Designing a minibinder against a fungal EthD domain-containing protein

This site posed a problem of mixed chemistry. Spread over helices, strands and a loop, it set nonpolar side chains alongside glutamines, a threonine and charges of both signs. A binder had to cover the greasy parts without burying polar groups that would then lack a partner. The target was an EthD domain-containing protein from leotiomyceta, possibly just one domain of it, and the binder was a helical minibinder of 75 residues.

Target sequence: MTFSILLFNYRKPGVTPAEFRAKCEALIPLIKEITGQHFPLAHTRRYLLRTEGKGETERNPTTPATVPRGSQADFDYDAIAELTFADQAAFGKFIALMQEPDNAKRIAEAEDEVMDKTKSGIVVLGETIVTTKD

Starting binder sequence: SDEAYKRMEKRLTAQVDIAEASVDDAVKNGASDDEVEFILVMLALMKRIAGDLPKDAYERIKKRLDRLKRRLEAR

Structure prediction before any mutation:
């Protein structure tokens, strides 16, 4: 059974959504280099659409999301990532490589440019069920 | 800010408390290989997250997580 997690990531104060997206995308080659064959089967990034305008939250005062239902506060994060591994053991090997001191330092330095590391969410997914048009 | 890091530490500690209960149960009542692996992987993830905390908070949480891992491996 596959093992998947969701990450909810927030940009630092003063970082634009475009800067955040660019720096987050630049992390992927670094993670691939660090983890090699233990890179996830899929690493999906979904960035919220943010526009210039009056926001309603302290975190996003001038860059609201487009929220047809719900509140701006429900969507203060900037990205949702999903990582999928073949199993729990595969995820464990990935984490071990990410924890090695030199590797962790390289990732942290890149993350620190754009991510608010005090504000993040990680949740383990249960079953993932896909229905396609066909 | 110091308050943001204190909130982060508090939240992570709550997750460590939950993991400790899982380790206690696994040691007392036994657990399948899959259940043990899941706990070990979660301890490793929490240790990685703890690395984002200030040094003293990290060291406190790391010591707890390392102890939990040893207890589970020695079961």
């Amino acid at each position: 059974m596959t093992f998947s997690i969701l990450l909810f990531n927030y940009r630092k104060p003063g970082v634009t959504p475009a800067e955040f997206r660019a720096k987050c995308e630049a992390l992927i080659p670094l993670i691939k280099e660090i983890t090699g064959q233990h890179f996830p089967l899929a690493h999906t990034r979904r960035y919220l659409l943010r526009t210039e305008g009056k926001g309603e939250t302290e975190r996003n005062p001038t860059t609201p999301a487009t929220v047809p239902r719900g509140s701006q506060a429900d969507f203060d994060y900037d990205a949702i990532a999903e990582l999928t591994f073949a199993d729990q053991a595969a995820f464990g090997k990935f984490i071990a490589l990410m924890q090695e001191p030199d590797n962790a330092k390289r990732i942290a330095e890149a993350e620190d440019e754009v991510m608010d590391k005090t504000k993040s969410g990680i949740v383990v997914l249960g079953e993932t069920i896909v229905t396609t048009k066909d | 800010s110091d308050e943001a890091y204190k909130r982060m530490e508090k939240r992570l500690t709550a997750q460590v408390d939950i993991a400790e209960a899982s380790v206690d149960d696994a040691v007392k009542n036994g657990a399948s290989d899959d259940e043990v692996e899941f706990i070990l992987v979660m301890l490793a993830l929490m240790k990685r997250i703890a690395g984002d905390l200030p040094k003293d908070a990290y060291e406190r949480i790391k010591k707890r997580l390392d102890r939990l891992k040893r207890r589970l491996e020695a079961r």

All structures and effects on binding described here came from computational prediction, not from experiments at the bench.

In the starting model, the binder's first helix rested Ala4 and Tyr5 against target Thr118. Its second helix ran from Asp34 and Glu37, at target Gln88, to Asp52, at target Lys117, with a largely nonpolar stretch in between. Each mutant was made from, and compared with, the working design, meaning the best one up to that point. All changes were in the binder.

The mutant E37R/A44I, with both changes in the second helix, reduced predicted binding. Glu37 had hydrogen-bonded to target Gln88 and lain against it and Ala89, whereas arginine kept only the Ala89 contact. Ile44 pressed on target Ile95, which alanine had only grazed. Elsewhere, binder Asp34 lost its backbone hydrogen bond to Gln88 and binder Leu45 left target Ile122. These losses may have outweighed the added nonpolar contact, but neither change could be blamed alone.

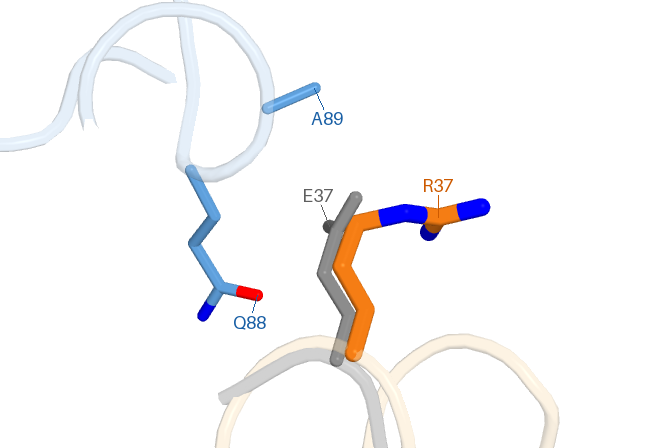
E37R is shown with target Gln88 and Ala89, with the old side chain in gray, the new one in orange and target residues in blue. Here and below, any dashes link polar atoms that lie close in one sampled model; the text goes by what most predictions agree on, which may be fewer bonds.

With D52E, farther along the same helix, predicted binding was reduced. Like aspartate, glutamate leaned on target Lys117 and sat near the matching negative charge of target Glu111. The extra methylene left that repulsion in place, and the contacts gave no clear reason for the decline.

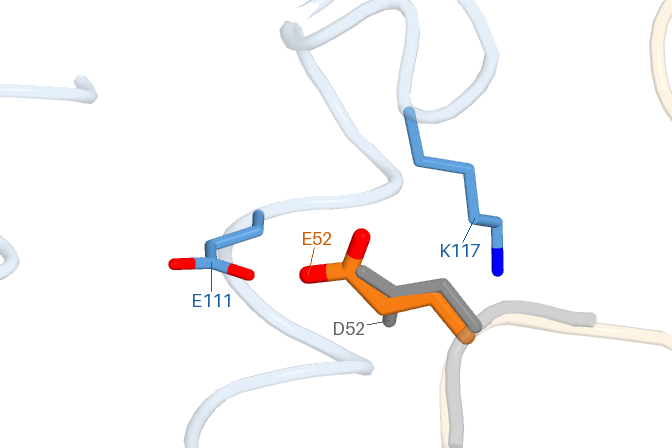
D52E is shown with target Glu111 and Lys117.

A4H, in the first helix, greatly reduced predicted binding. Alanine's methyl group had fitted against Thr118 in the target's loop, and with histidine the binder could no longer be placed reliably. The ring probably needed more room than this spot offered.

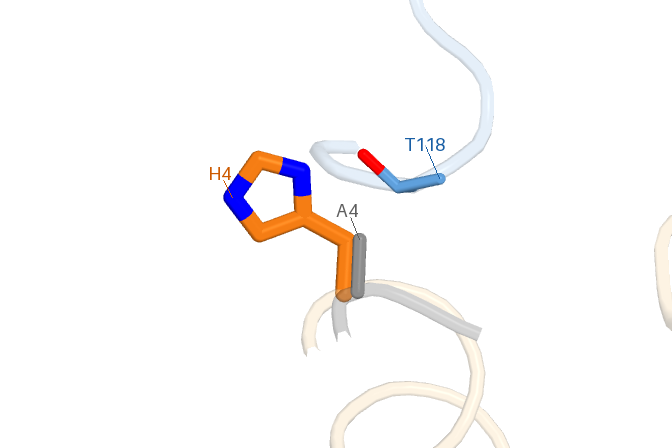
Target Thr118 is drawn beside A4H.

Predicted binding was reduced by V41T, in the second helix. Valine had rested on target Phe91 and Gly92, while threonine, similar in shape but bearing a hydroxyl, held only Phe91. Binder Asp34 and Glu37 both lost their hydrogen bonds to target Gln88, although binder Arg11 gained one to the backbone of target Thr118. The hydroxyl found no target partner, so it may have added polarity with nothing in return.

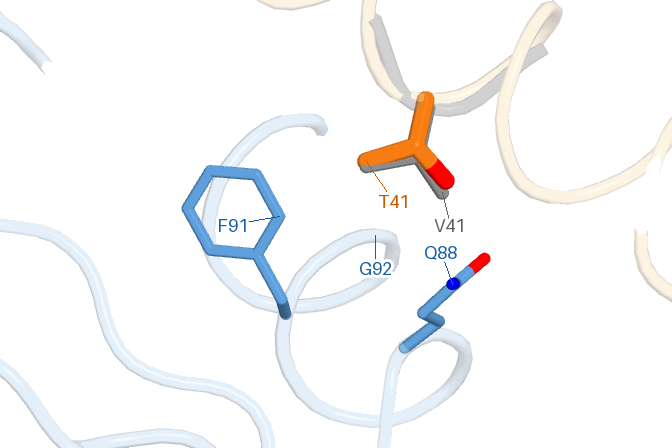
V41T is shown with target Gln88, Phe91 and Gly92.

For A4L, predicted binding was sharply reduced. Replacing the alanine that met target Thr118 left no dependable model of the complex. Since nonpolar leucine behaved like polar histidine, size seemed the likelier obstacle at this position.

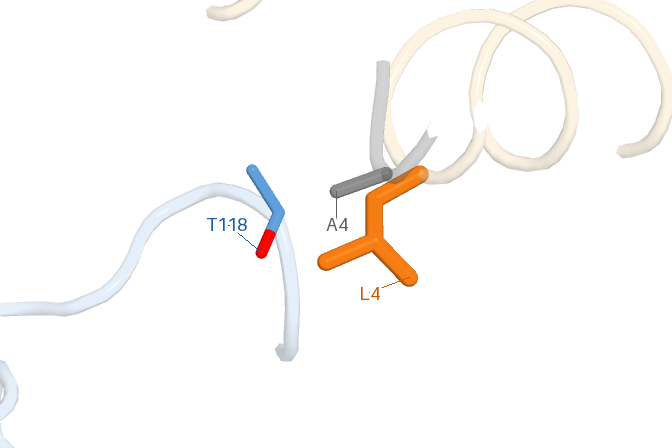
A4L appears next to target Thr118.

M8F, a turn farther along the first helix, improved predicted binding. Methionine had only brushed target Lys117 and Thr118, and phenylalanine did the same, so the contacts did not explain the gain. A rigid ring may have filled the edge of the interface better, or steadied the binder itself. M8F was carried into the working design.

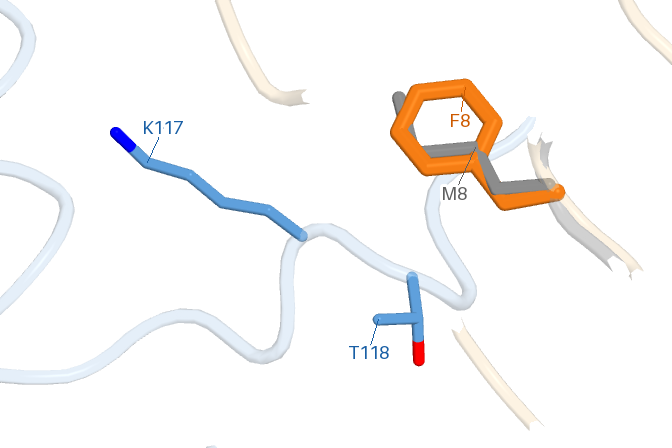
M8F is shown with target Lys117 and Thr118.

Y5D left predicted binding much reduced. The tyrosine, in the first helix, had lain against target Thr118, and with aspartate there was no convincing bound arrangement. Trading a broad aromatic surface for a short, charged group that prefers water plausibly removed support from this side of the interface.

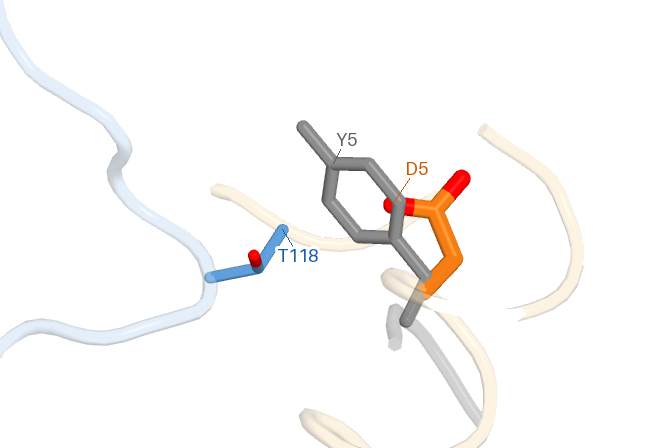
Target Thr118 is drawn beside Y5D.

When F8Y was tried, predicted binding was greatly reduced. Phenylalanine had skimmed target Lys117 and Thr118, and tyrosine retained only the light touch on Lys117. So small a difference in contacts hardly accounted for the effect. The added hydroxyl may have been crowded, or shielded from water without a partner.

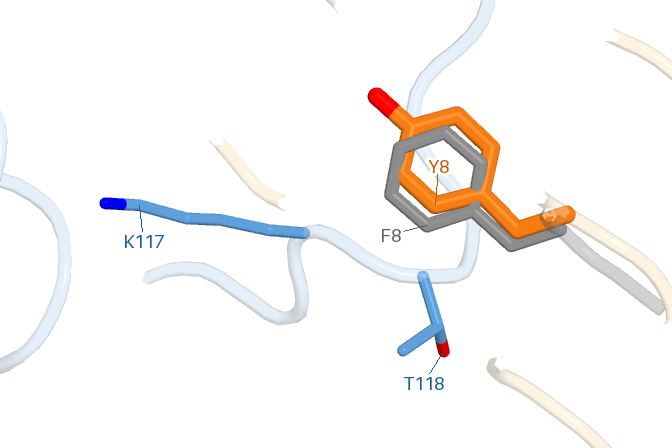
F8Y is shown with target Lys117 and Thr118.

A4L/I49W, with a change in each helix, also strongly reduced predicted binding. Ala4 had met target Thr118, and Ile49 had rested on Ile122 in a target strand, but the mutant had no trustworthy placement. A4L had done as much by itself, so the result said little about tryptophan at position 49.

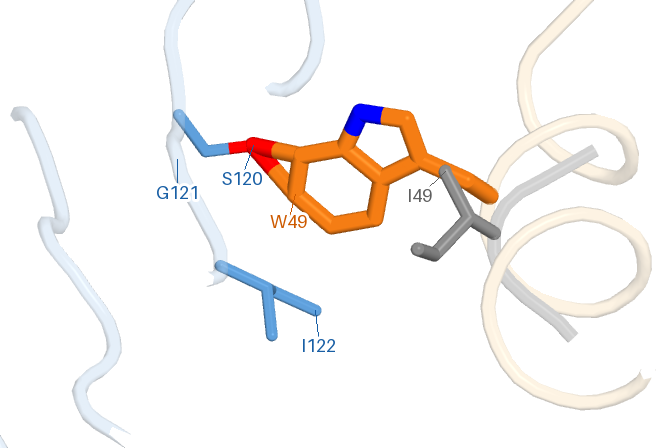
I49W is shown with target Ser120, Gly121 and Ile122.

Under V41H, predicted binding was reduced by a wide margin. Histidine kept valine's contacts with target Phe91 and Gly92, and also reached target Gln88 and hydrogen-bonded to it. Binder Phe38 gained a backbone hydrogen bond to Gln88, but Asp34 and Glu37 lost their bonds to that residue, and Glu37 no longer lay against it. The bulky ring appeared to disrupt the arrangement around the glutamine, at a cost the new bonds did not repay.

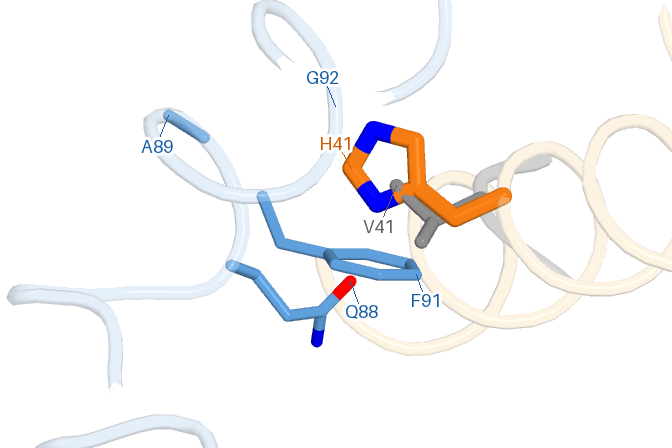
V41H is shown among target Gln88, Ala89, Phe91 and Gly92.

D52Y reduced predicted binding. In the working design, Asp52 by then formed a salt bridge with target Lys117 while remaining close to target Glu111. Tyrosine lay against both and hydrogen-bonded to Glu111, removing the repulsion but also the salt bridge. Binder Arg48 gained contact with target Met98, and binder Arg11 came near the like charge of target Lys119. Taken with D52E, this suggested that a short acidic side chain suited the spot.

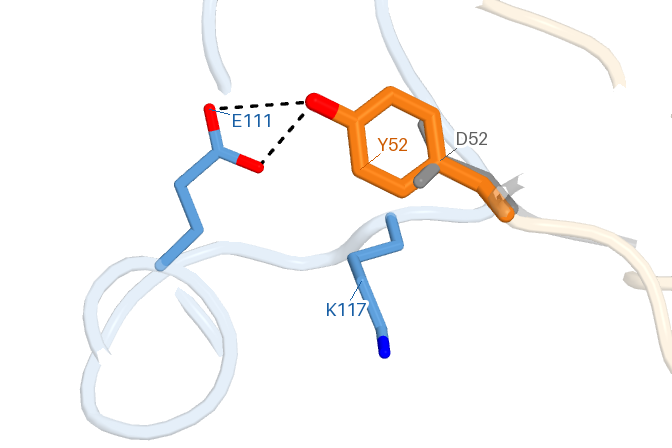
D52Y is shown with target Glu111 and Lys117.

Predicted binding was heavily reduced with I49Y. The isoleucine had made a nonpolar contact with target Ile122, and tyrosine left the binder's position on the target unresolved. With no accompanying change, this mutant pointed to a space too confined for a large ring with a polar tip.

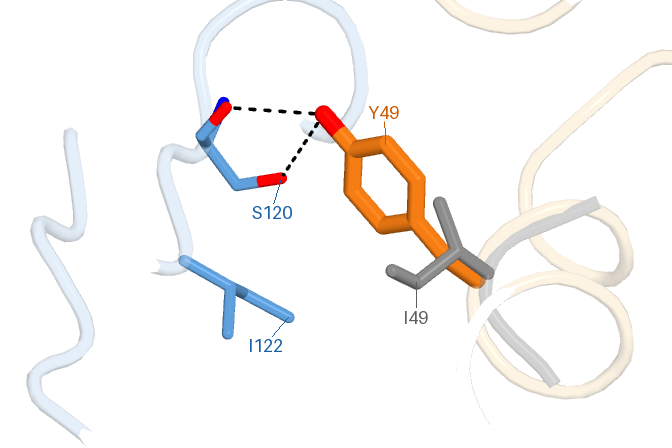
I49Y appears with target Ser120 and Ile122.

With G51N, in the second helix, predicted binding was improved. Glycine had made no consistent contact with the target, and asparagine just reached target Ala104. That faint touch was a thin explanation, and replacing a very flexible residue may also have firmed up the helix. G51N joined M8F in the working design.

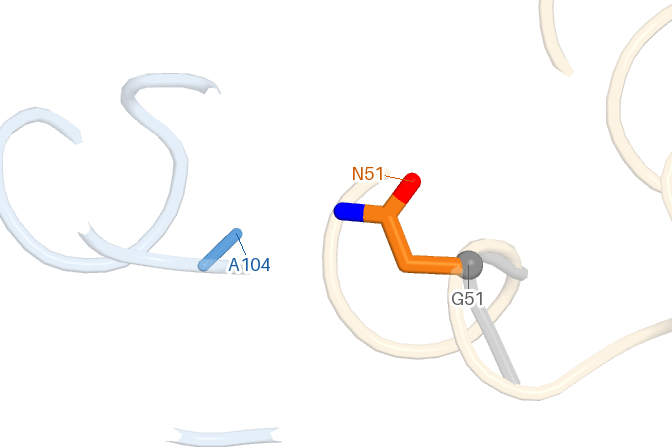
Target Ala104 is drawn beside G51N.

Y5H reduced predicted binding. Histidine sat against target Thr118 as tyrosine had, and binder Arg48 gained a hydrogen bond to the backbone of target Met98, so no lost contact explained the result. Histidine cost less than aspartate had, which fitted a preference for a ring here, ideally one with tyrosine's larger surface.

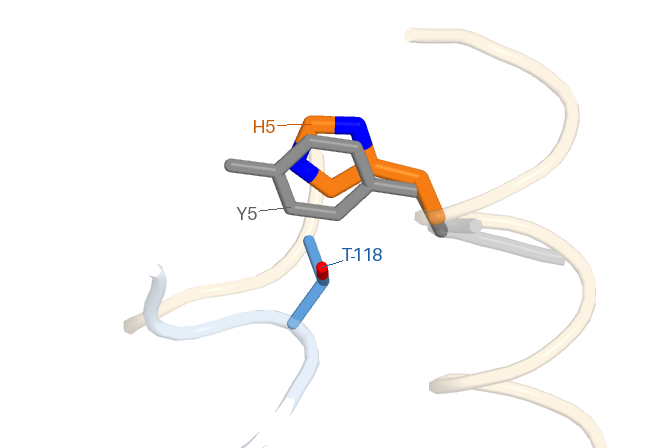
Y5H is shown with target Thr118.

The pair V41N/R48L, both in the second helix, improved predicted binding. Asparagine kept valine's contact with target Phe91 and added a hydrogen bond to the backbone of target Gln88. Leucine lay on target Met98 and Gln99 as arginine had, but gave up a salt bridge that Arg48 had by then formed with target Glu111. Binder Phe38 gained a backbone hydrogen bond to Gln88. Binder Glu37 exchanged its bond to Gln88 for one to the backbone of target Ala89, while losing its packing on that alanine.

Unlike threonine, asparagine found a polar partner, and it did so with less bulk than histidine. Leucine, for its part, may have suited the methionine surface. Neither change was tried alone, so the credit could not be divided, and both entered the working design.

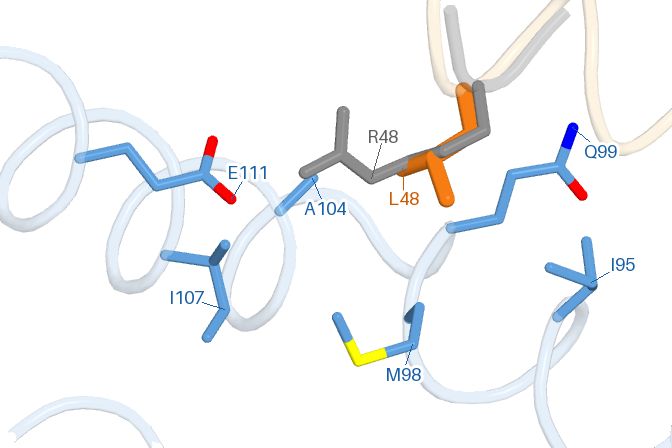
R48L is shown with target Ile95, Met98, Gln99, Ala104, Ile107 and Glu111.

For E37N/I49V, predicted binding was reduced. Glu37 had lain against target Gln88 and bonded to the Ala89 backbone, whereas asparagine merely skimmed Gln88. Valine likewise kept only a faint touch on target Ile122, where isoleucine had sat firmly. Both shorter side chains seemed to lack reach, though their separate costs were unknown.

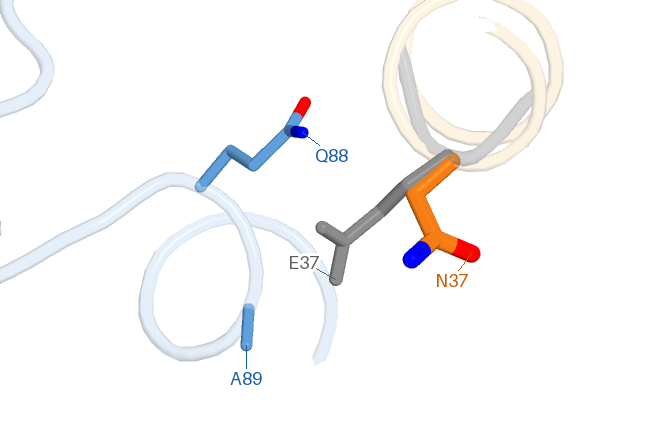
E37N is shown with target Gln88 and Ala89.

L45W, in the middle of the second helix, left predicted binding greatly reduced. Leucine had nestled against target Phe91 and Ile122, and tryptophan extended this to target Ile5 and Ile95. However, binder Phe38 stopped packing on target Gln88, binder Lys47 left target Gln99, and binder Glu37 traded its hydrogen bond to the Ala89 backbone for simple contact. The large indole probably shifted the helix, gaining local surface at the expense of the fit on either side.

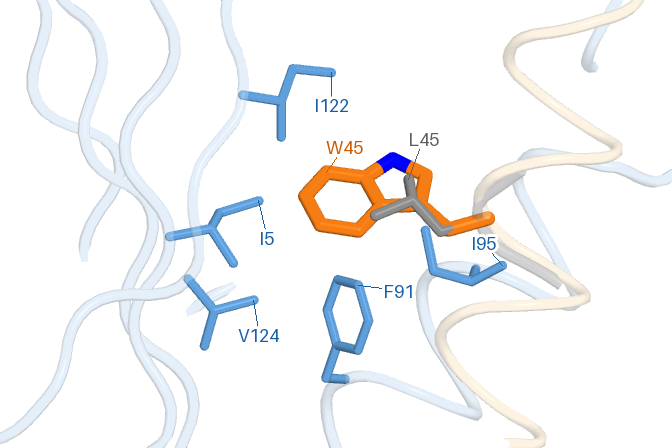
L45W is shown among target Ile5, Phe91, Ile95, Ile122 and Val124.

The best design overall carried M8F/V41N/R48L/G51N. Its predicted binding was greatly improved over the start, and its interface was modelled with confidence.

Final binder sequence: SDEAYKRFEKRLTAQVDIAEASVDDAVKNGASDDEVEFILNMLALMKLIANDLPKDAYERIKKRLDRLKRRLEAR

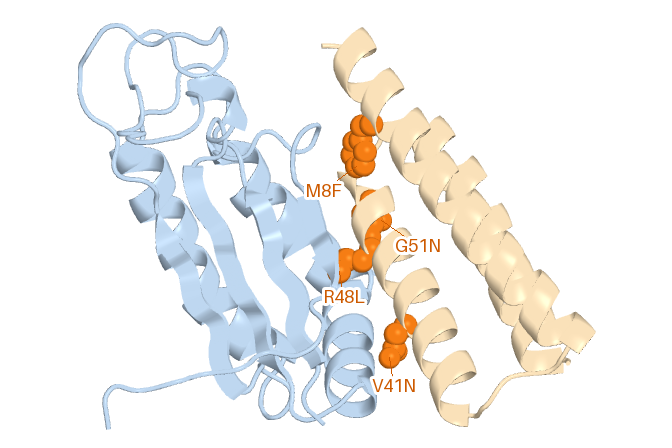
The final complex is shown with the target in pale blue, the binder in pale orange and the side chains that differ from the start as orange spheres.

For this target, the predictions favored a close-fitting nonpolar center with polar contacts at its ends. In that center, binder Leu45 met target Phe91 and Ile122, and Ile49 also met Ile122, both with medium-sized aliphatic side chains. Binder Phe38 and Met42 covered target Phe3 and Val124, respectively, but were never varied. Against target Thr118, the preferred set was a small alanine at binder position 4, tyrosine at 5 and phenylalanine at 8, which sat fully on the threonine in the final model.

Around target Gln88 and Ala89, the models favored a hydrogen-bond network involving binder Asp34, Glu37, Phe38 and Asn41. Asn41 was supported only together with Leu48, which lay beside binder Lys47 at the target's Met98 and Gln99 patch. Farther along, asparagine was preferred to glycine at binder position 51, and aspartate at 52 paired with target Lys117 despite the nearby Glu111.

The predictions argued most strongly against added bulk at binder positions 4 and 45, histidine at 41, tyrosine at 8 or 49, and aspartate at 5. Extra contacts tended not to help predicted binding when they came at the expense of the network around target Gln88.